# Reshaping a minibinder for a DUF1553 domain-containing protein

The binder covers a largely helical surface, bordered by loops, on a DUF1553 domain-containing protein from Planctomycetota. The surface mixes hydrophobic, polar and charged side chains.

Target sequence: MLLPGLSPNSSRVIQLPRPTGEPITLTMQPLSLGFHRRLRSRGFVAPQAPRKVARDSAGKPLRDESGLAIMTSDLGDTDYLNEVDLYHQRVAVFAIVESLQSDPHIRFTTSAPCTKELSAWIRYADALFDEMEAAGLTAGDLALLSNWTCRLSNLIESDLQKATTNFSSVAPAAPT

Starting minibinder, 64 residues: SDDEEEIEEELEEMEEEFEELFEIMLKRKKEAGDSSEDDIKLLPVMFQFYYFFELLDFLEKINQ

The two are predicted to dock like this:
């Protein structure tokens, strides 16, 4: 593929602010096209909300016109919401580590597993998070690094809030 | 046609559930009291990854 302005080495120097010193300089790169597929091949999928039977005030199941119980998603379930938090954290860790691979100075001591087993990849993600925390990265640092990863990958732009709103509403029809 | 209308309905349902979940998690982090401002700032970024990857999964199913 040949496209003017496209380069396989689209890395960017970014800075992490430090409250008590000079900013840390990092070299980051966009996520590869294969990042999502690799997540899925490891078995990393978003958690699904538990289903529950919708009930009236007397505790009786609500039913549709066919007599079948109406099912709803329990998005308020605490265990589900904790799983979503952990999923987000692990995805952020994977994205940040991949986006930092072009930096010549960063060394991670945690080693990627040789297996496709999901449990091994979960332990790897959690060990990487612990390594980042032990090295002095804060939640704010992770937020900034994740934001840069998305920006470099064209997943988030300065006007992304507007784009998200436009996708959730009816897109403009063909020009009239 | 009918297939395109079903796809659009599924996407709209997915986006509505996604937005509801985001609001629930944002409220939860604000109410927890131990969440930093930085944790709250991370949530929209992570939901962009989440939505984008779920959209890719959906598009792959349609093309099968």
């Amino acid at each position: 593929m040949l496209l003017p302005g496209l380069s396989p080495n689209s890395s960017r120097v970014i800075q992490l602010p430090r409250p008590t010193g000079e900013p840390i300089t990092l070299t980051m790169q966009p996520l590869s096209l294969g990042f999502h597929r690799r997540l899925r091949s490891r078995g990393f999928v978003a958690p699904q909300a538990p289903r529950k039977v919708a009930r009236d005030s007397a505790g009786k199941p609500l039913r549709d016109e066919s007599g079948l119980a109406i099912m709803t998603s329990d998005l308020g379930d605490t265990d589900y919401l904790n799983e979503v938090d952990l999923y987000h954290q692990r995805v952020a860790v994977f994205a940040i580590v991949e986006s930092l691979q072009s930096d010549p100075h960063i060394r991670f001591t945690t080693s990627a597993p040789c297996t496709k087993e999901l449990s091994a990849w979960i332990r790897y993600a959690d060990a990487l998070f612990d390594e980042m925390e032990a090295a002095g990265l804060t939640a704010g640092d992770l937020a900034l690094l994740s934001n840069w990863t998305c920006r470099l990958s064209n997943l988030i732009e300065s006007d992304l809030q507007k784009a998200t709103t436009n996708f959730s509403s009816v897109a403009p029809a063909a020009p009239t | 046609s009918d297939d395109e209308e079903e796809i659009e309905e599924e996407l709209e349902e997915m986006e509505e559930e996604f937005e509801e979940l985001f609001e629930i998690m944002l409220k939860r982090k604000k109410e927890a009291g131990d969440s930093s401002e930085d944790d709250i700032k991370l949530l929209p970024v992570m939901f962009q990854f989440y939505y984008f990857f779920e959209l890719l999964d959906f598009l792959e199913k349609i093309n099968q």

Every structure and outcome here is computed, and none comes from an experiment. Each mutant is compared with its parent, the best design so far.

## D38L/F47Q

Binder Asp38 lies against target Ala139 and Gly140, hydrogen-bonding to the glycine's backbone, while binder Phe47 rests on target His88. Should D38L/F47Q improve binding, or be a liability?

Prediction: It's a liability. Both new side chains only graze those partners. The lost hydrogen bond, the lost aromatic packing or both could be responsible.

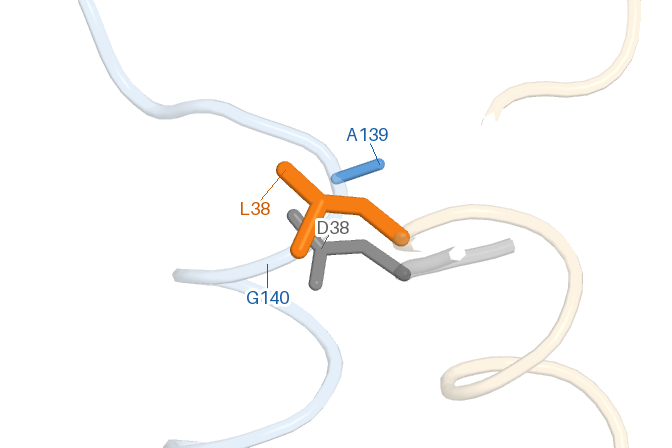
D38L beside target Ala139 and Gly140, with the old side chain gray, the new one orange and target residues blue. The close-ups each come from a single predicted structure, whose polar contacts are dashed; the text goes by what most predictions agree on, which may be fewer bonds.

## D39E

Binder Asp39 just brushes target Ala139. Which way should D39E shift affinity?

Prediction: Neither way; affinity is likely unchanged. Glutamate keeps the charge and the marginal contact. The parent stays.

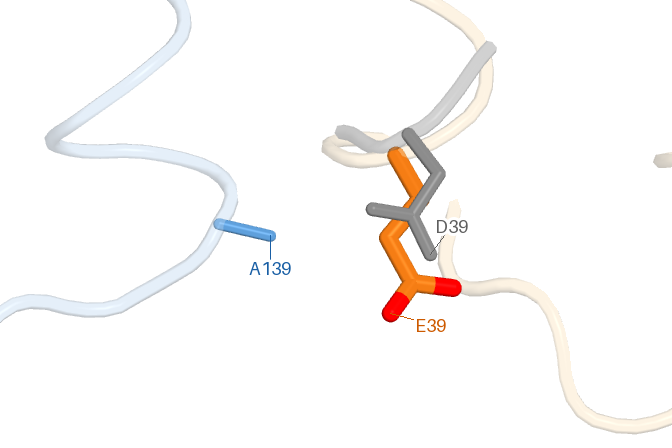
D39E beside target Ala139.

## V45T

Binder Val45 sits against target Ser146 and Asn147. How is V45T expected to compare with the parent?

Prediction: Likely comparable. Threonine, similar in shape, keeps both contacts, and these polar neighbors probably tolerate its hydroxyl. The change is set aside.

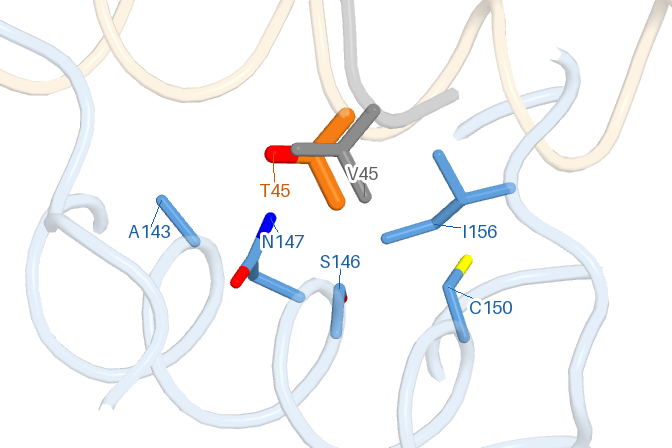
V45T near target Ser146, Asn147 and Cys150.

## M46N

Binder Met46 lies against target His88 and Ala92. Should M46N help binding or hinder it?

Prediction: It helps, and this mutant becomes the parent. Asparagine keeps His88 but gives up Ala92. A compact polar group may suit the histidine's surroundings, though no new contact explains the gain.

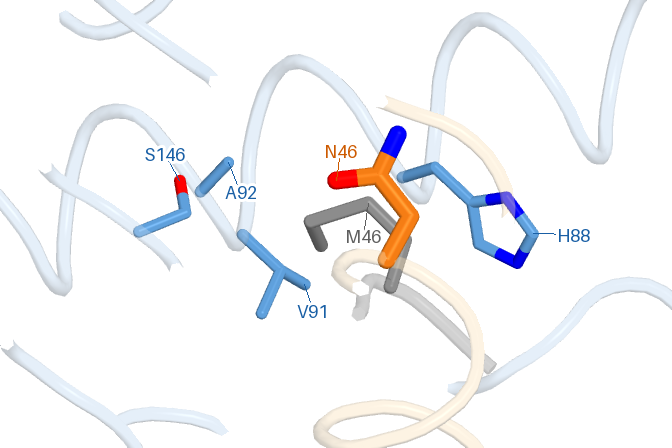
M46N near target His88 and Ala92.

## F18P

Binder Phe18, in the first helix, leans on target Leu160. In which direction should F18P move affinity?

Prediction: Downward. Proline makes no lasting target contact. It also lacks the backbone NH that a helix needs for hydrogen bonding, so distortion is a plausible cause.

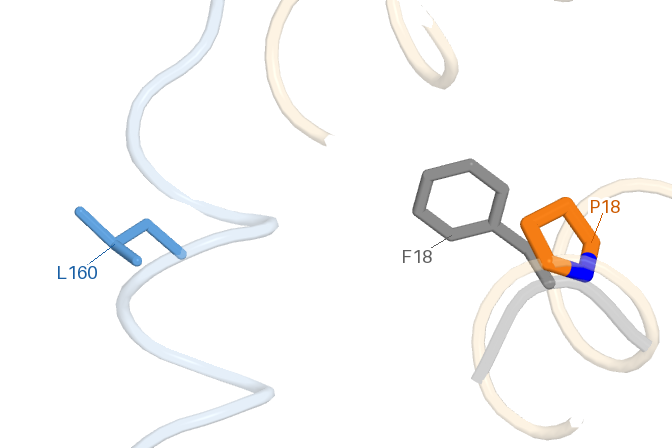
F18P near target Leu160.

## F47Y

Binder Phe47 rests on target His88. What binding outcome is expected for F47Y?

Prediction: Likely much impaired. Tyrosine loses steady contact with the target, and binder Glu17 and Met25 let go of target Leu75 and His88, respectively. The added hydroxyl may be hard to accommodate here.

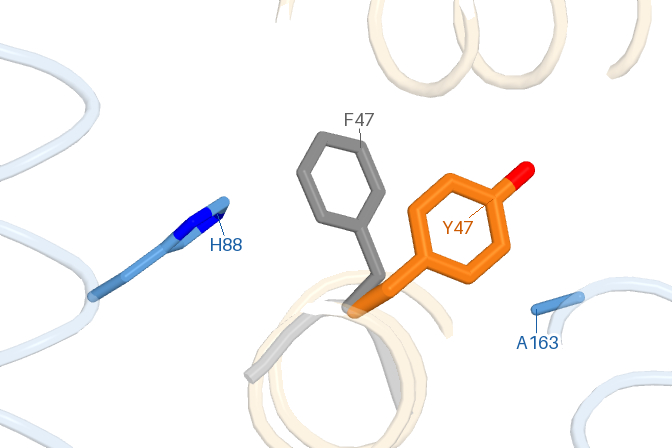
F47Y near target His88 and Ala163.

## E54I

Binder Glu54 forms a salt bridge with target Arg40. Is E54I expected to be an asset or a liability?

Prediction: A serious liability. Isoleucine only skims target Ala46, and binder Phe53 loses its backbone hydrogen bond to target His36. Although binder Glu60 picks up Arg40, a branched hydrophobic residue probably fits this charged neighborhood poorly.

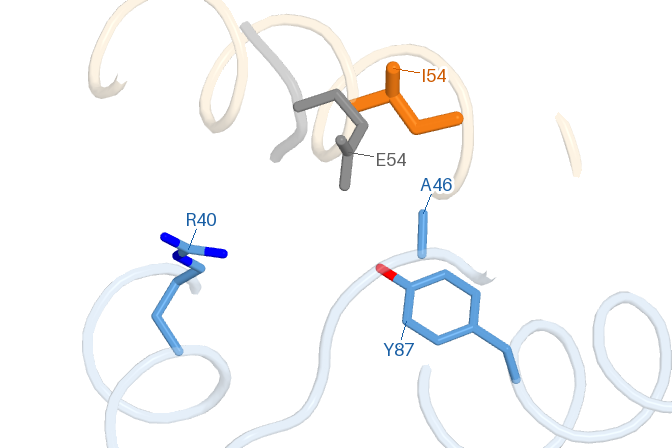
E54I near target Arg40, Ala46 and Tyr87.

## V45T/L56D

Binder Val45 touches target Ser146 and Asn147, and binder Leu56 touches target His36. Where should V45T/L56D take affinity?

Prediction: Sharply downward. Thr45 keeps only Ser146. Asp56 hydrogen-bonds to His36, but binder Phe53 loses its backbone bond to that histidine and its packing on target Leu39. V45T was neutral on the earlier parent, so L56D or the combination may be the cause.

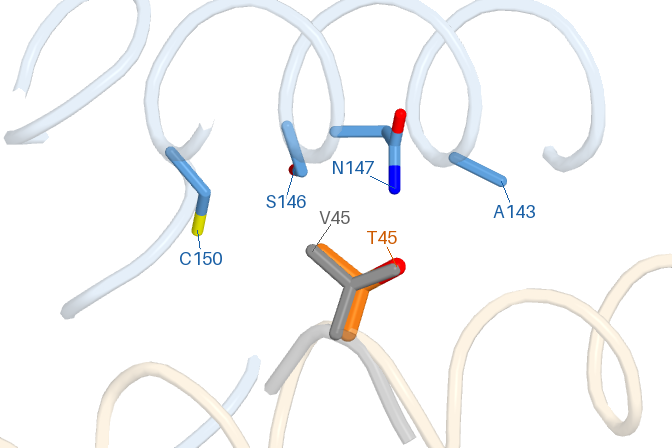
V45T near target Ser146 and Asn147.

## R28T/F49Q

Binder Arg28 touches target Leu81, hydrogen-bonds to Asn82 and forms a salt bridge with Asp85. Binder Phe49 nestles among target Ala95, Ser146, Thr149, Cys150 and Leu155. How should R28T/F49Q fare against the parent?

Prediction: Likely far worse. The binder shifts on the target, with Thr28 keeping only Leu81 and Gln49 lying against target Ala143 and Ser146. A polar anchor and a hydrophobic anchor vanish together, and either loss could matter.

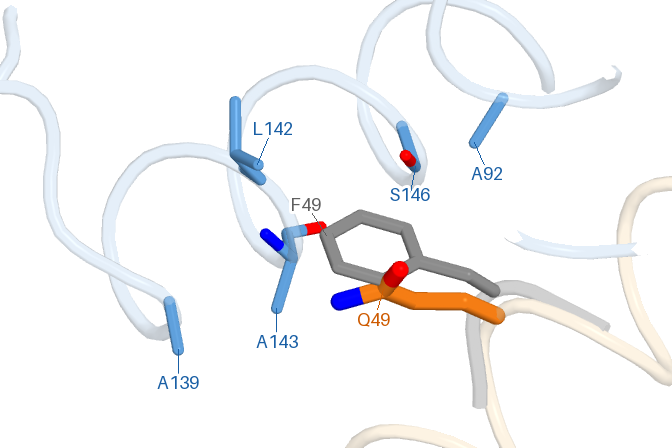
F49Q near target Ala143 and Ser146, with the old binder overlaid on the new pose.

## F22Q

Binder Phe22 has no persistent target contact. Should F22Q improve binding or weaken it?

Prediction: It weakens binding. Glutamine makes no lasting contact either, and binder Met25 loses target His88. The ring may support the binder's own packing, but the contacts leave the cause unclear.

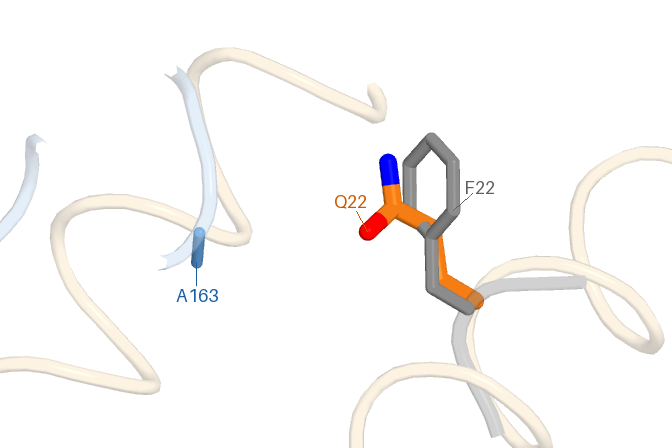
F22Q near target Ala163.

## Q48N

In the current parent, binder Gln48 lightly touches target Cys150 and Ile156. Which way should Q48N push affinity?

Prediction: Neither way. The shorter amide grazes those residues plus target Leu155 and Glu157, apparently adding little. The parent stays.

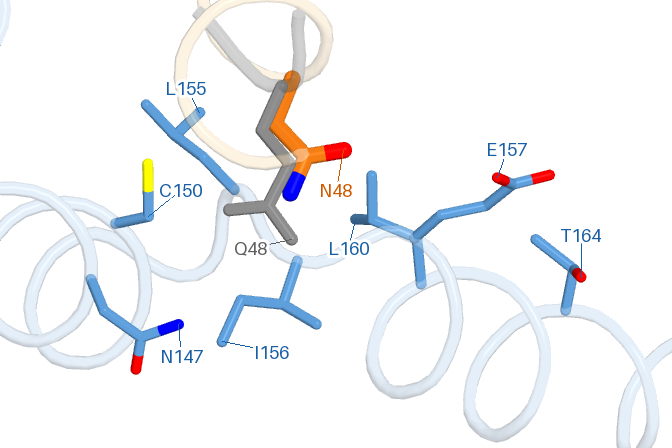
Q48N near target Cys150, Leu155, Ile156 and Glu157.

## K29L/L56D

Binder Lys29 forms a salt bridge with target Asp85, and binder Leu56 rests on target His36. What is the expected result of K29L/L56D?

Prediction: Binding is likely impaired. Leu29 has no stable partner on the target. Asp56 touches and hydrogen-bonds to His36, while binder Phe53 again loses its backbone bond there. Neither change can be blamed separately.

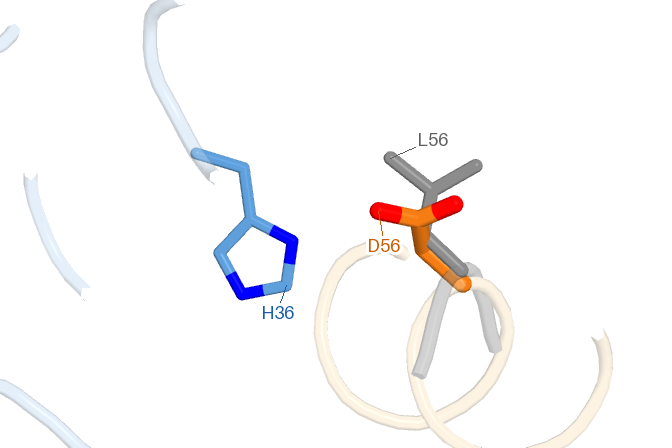
L56D beside target His36.

## P44Q/V45T

Binder Pro44 makes no regular target contact, while binder Val45 meets target Ser146 and Asn147. Should P44Q/V45T benefit binding or cost it?

Prediction: It benefits binding, and both changes enter the parent. Gln44 has no steady target contact, Thr45 keeps only Ser146, and binder Lys29 loses its salt bridge, so contacts don't explain the gain. Removing proline may relax the second helix, but P44Q is never tested alone.

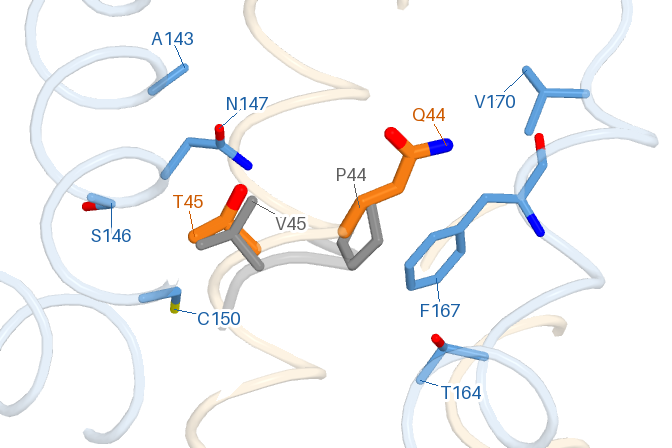
P44Q/V45T near target Ser146, Asn147 and Thr164.

## Q48I

Binder Gln48 now skims target Cys150, Ile156, Gln161 and Thr164. Should Q48I send affinity up or down?

Prediction: Neither. Isoleucine settles against Cys150 with no clear benefit, suggesting a tolerant position. The parent keeps glutamine.

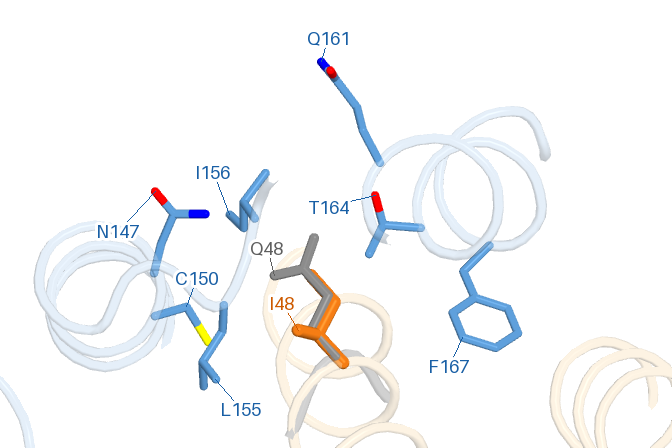
Q48I near target Cys150, Ile156 and Thr164.

## Y50H/L56D

Binder Tyr50 contacts target Ala46, Tyr87 and His88, and binder Leu56 contacts target His36. How should Y50H/L56D compare with the parent?

Prediction: Likely improved, and both changes carry forward. His50 keeps all three neighbors and adds a hydrogen bond to His88, while Asp56 hydrogen-bonds to His36. Binder Glu60 replaces Glu54 as the partner of target Arg40, and binder Phe53 loses target Leu39 and its backbone bond to His36. The new bonds may outweigh these losses. Since L56D also appears in two poorer mutants, its effect may depend on context, and neither change earns sole credit.

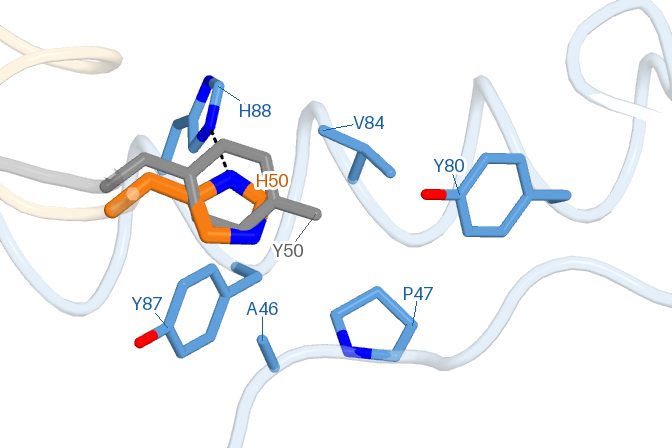
Y50H near target Ala46, Tyr87 and His88.

## F18L

In this parent, binder Phe18 has no lasting target contact. Should F18L be a gain or a liability for binding?

Prediction: Neither; it's neutral, and the parent stays. Leucine makes no steady contact either. Its compatibility with helices fits the idea that proline's problem here lies in the backbone.

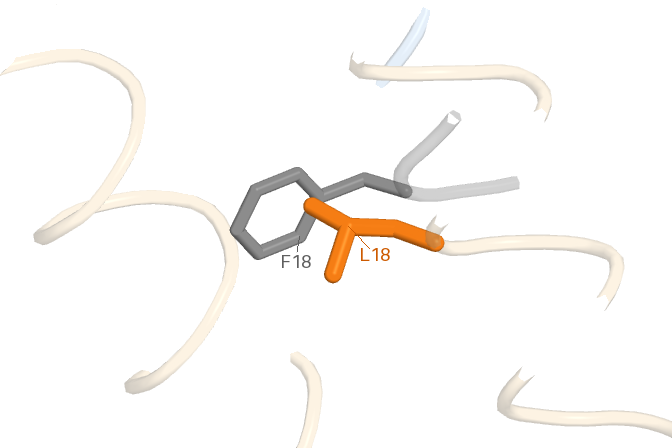
F18L, with no target residue close enough to draw.

## The best design

The best design carries P44Q/V45T/M46N/Y50H/L56D. It is predicted to bind far better than the start, with a confidently modelled interface.

Final sequence: SDDEEEIEEELEEMEEEFEELFEIMLKRKKEAGDSSEDDIKLLQTNFQFHYFFELDDFLEKINQ

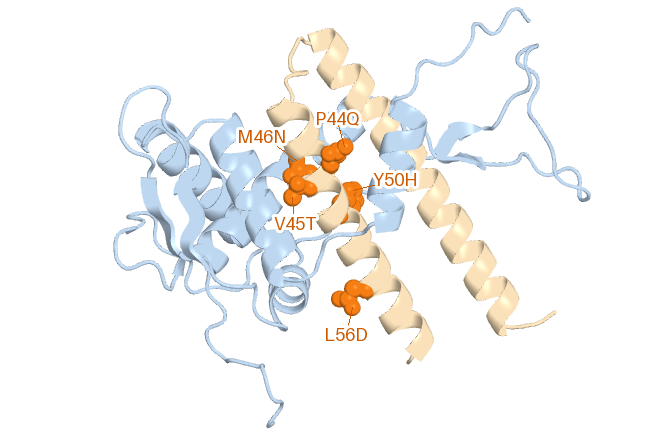
The final complex, with the target pale blue, the binder pale orange and side chains that differ from the start as orange spheres.

## What does this target want from a binder?

The predictions favor an aromatic center on the binder's second helix. Binder Phe49 sits among target Leu31, Val91, Ala95, Cys150 and Leu155. Binder Phe53 covers target Phe35, His36 and Val91, and binder Phe47 meets target His88 and Leu160. Around His88, the favored design places polar side chains, binder Asn46 and His50.

At the edges, it offers complementary charges and hydrogen bonds. Binder Arg28 pairs with target Asp85, binder Asp57 and Glu60 with target Arg40, and binder Asp56 with target His36. On the first helix, hydrophobic Ile24 and Met25 cover target Leu75, Leu81 and Val84. Several of these roles are inferred from contacts alone, while binder positions 39 and 48 tolerate the replacements tried.

The predictions argue against proline at binder position 18, glutamine at 22, tyrosine at 47 and isoleucine at 54. They also disfavor giving up Asp38 with Phe47, or Arg28 with Phe49.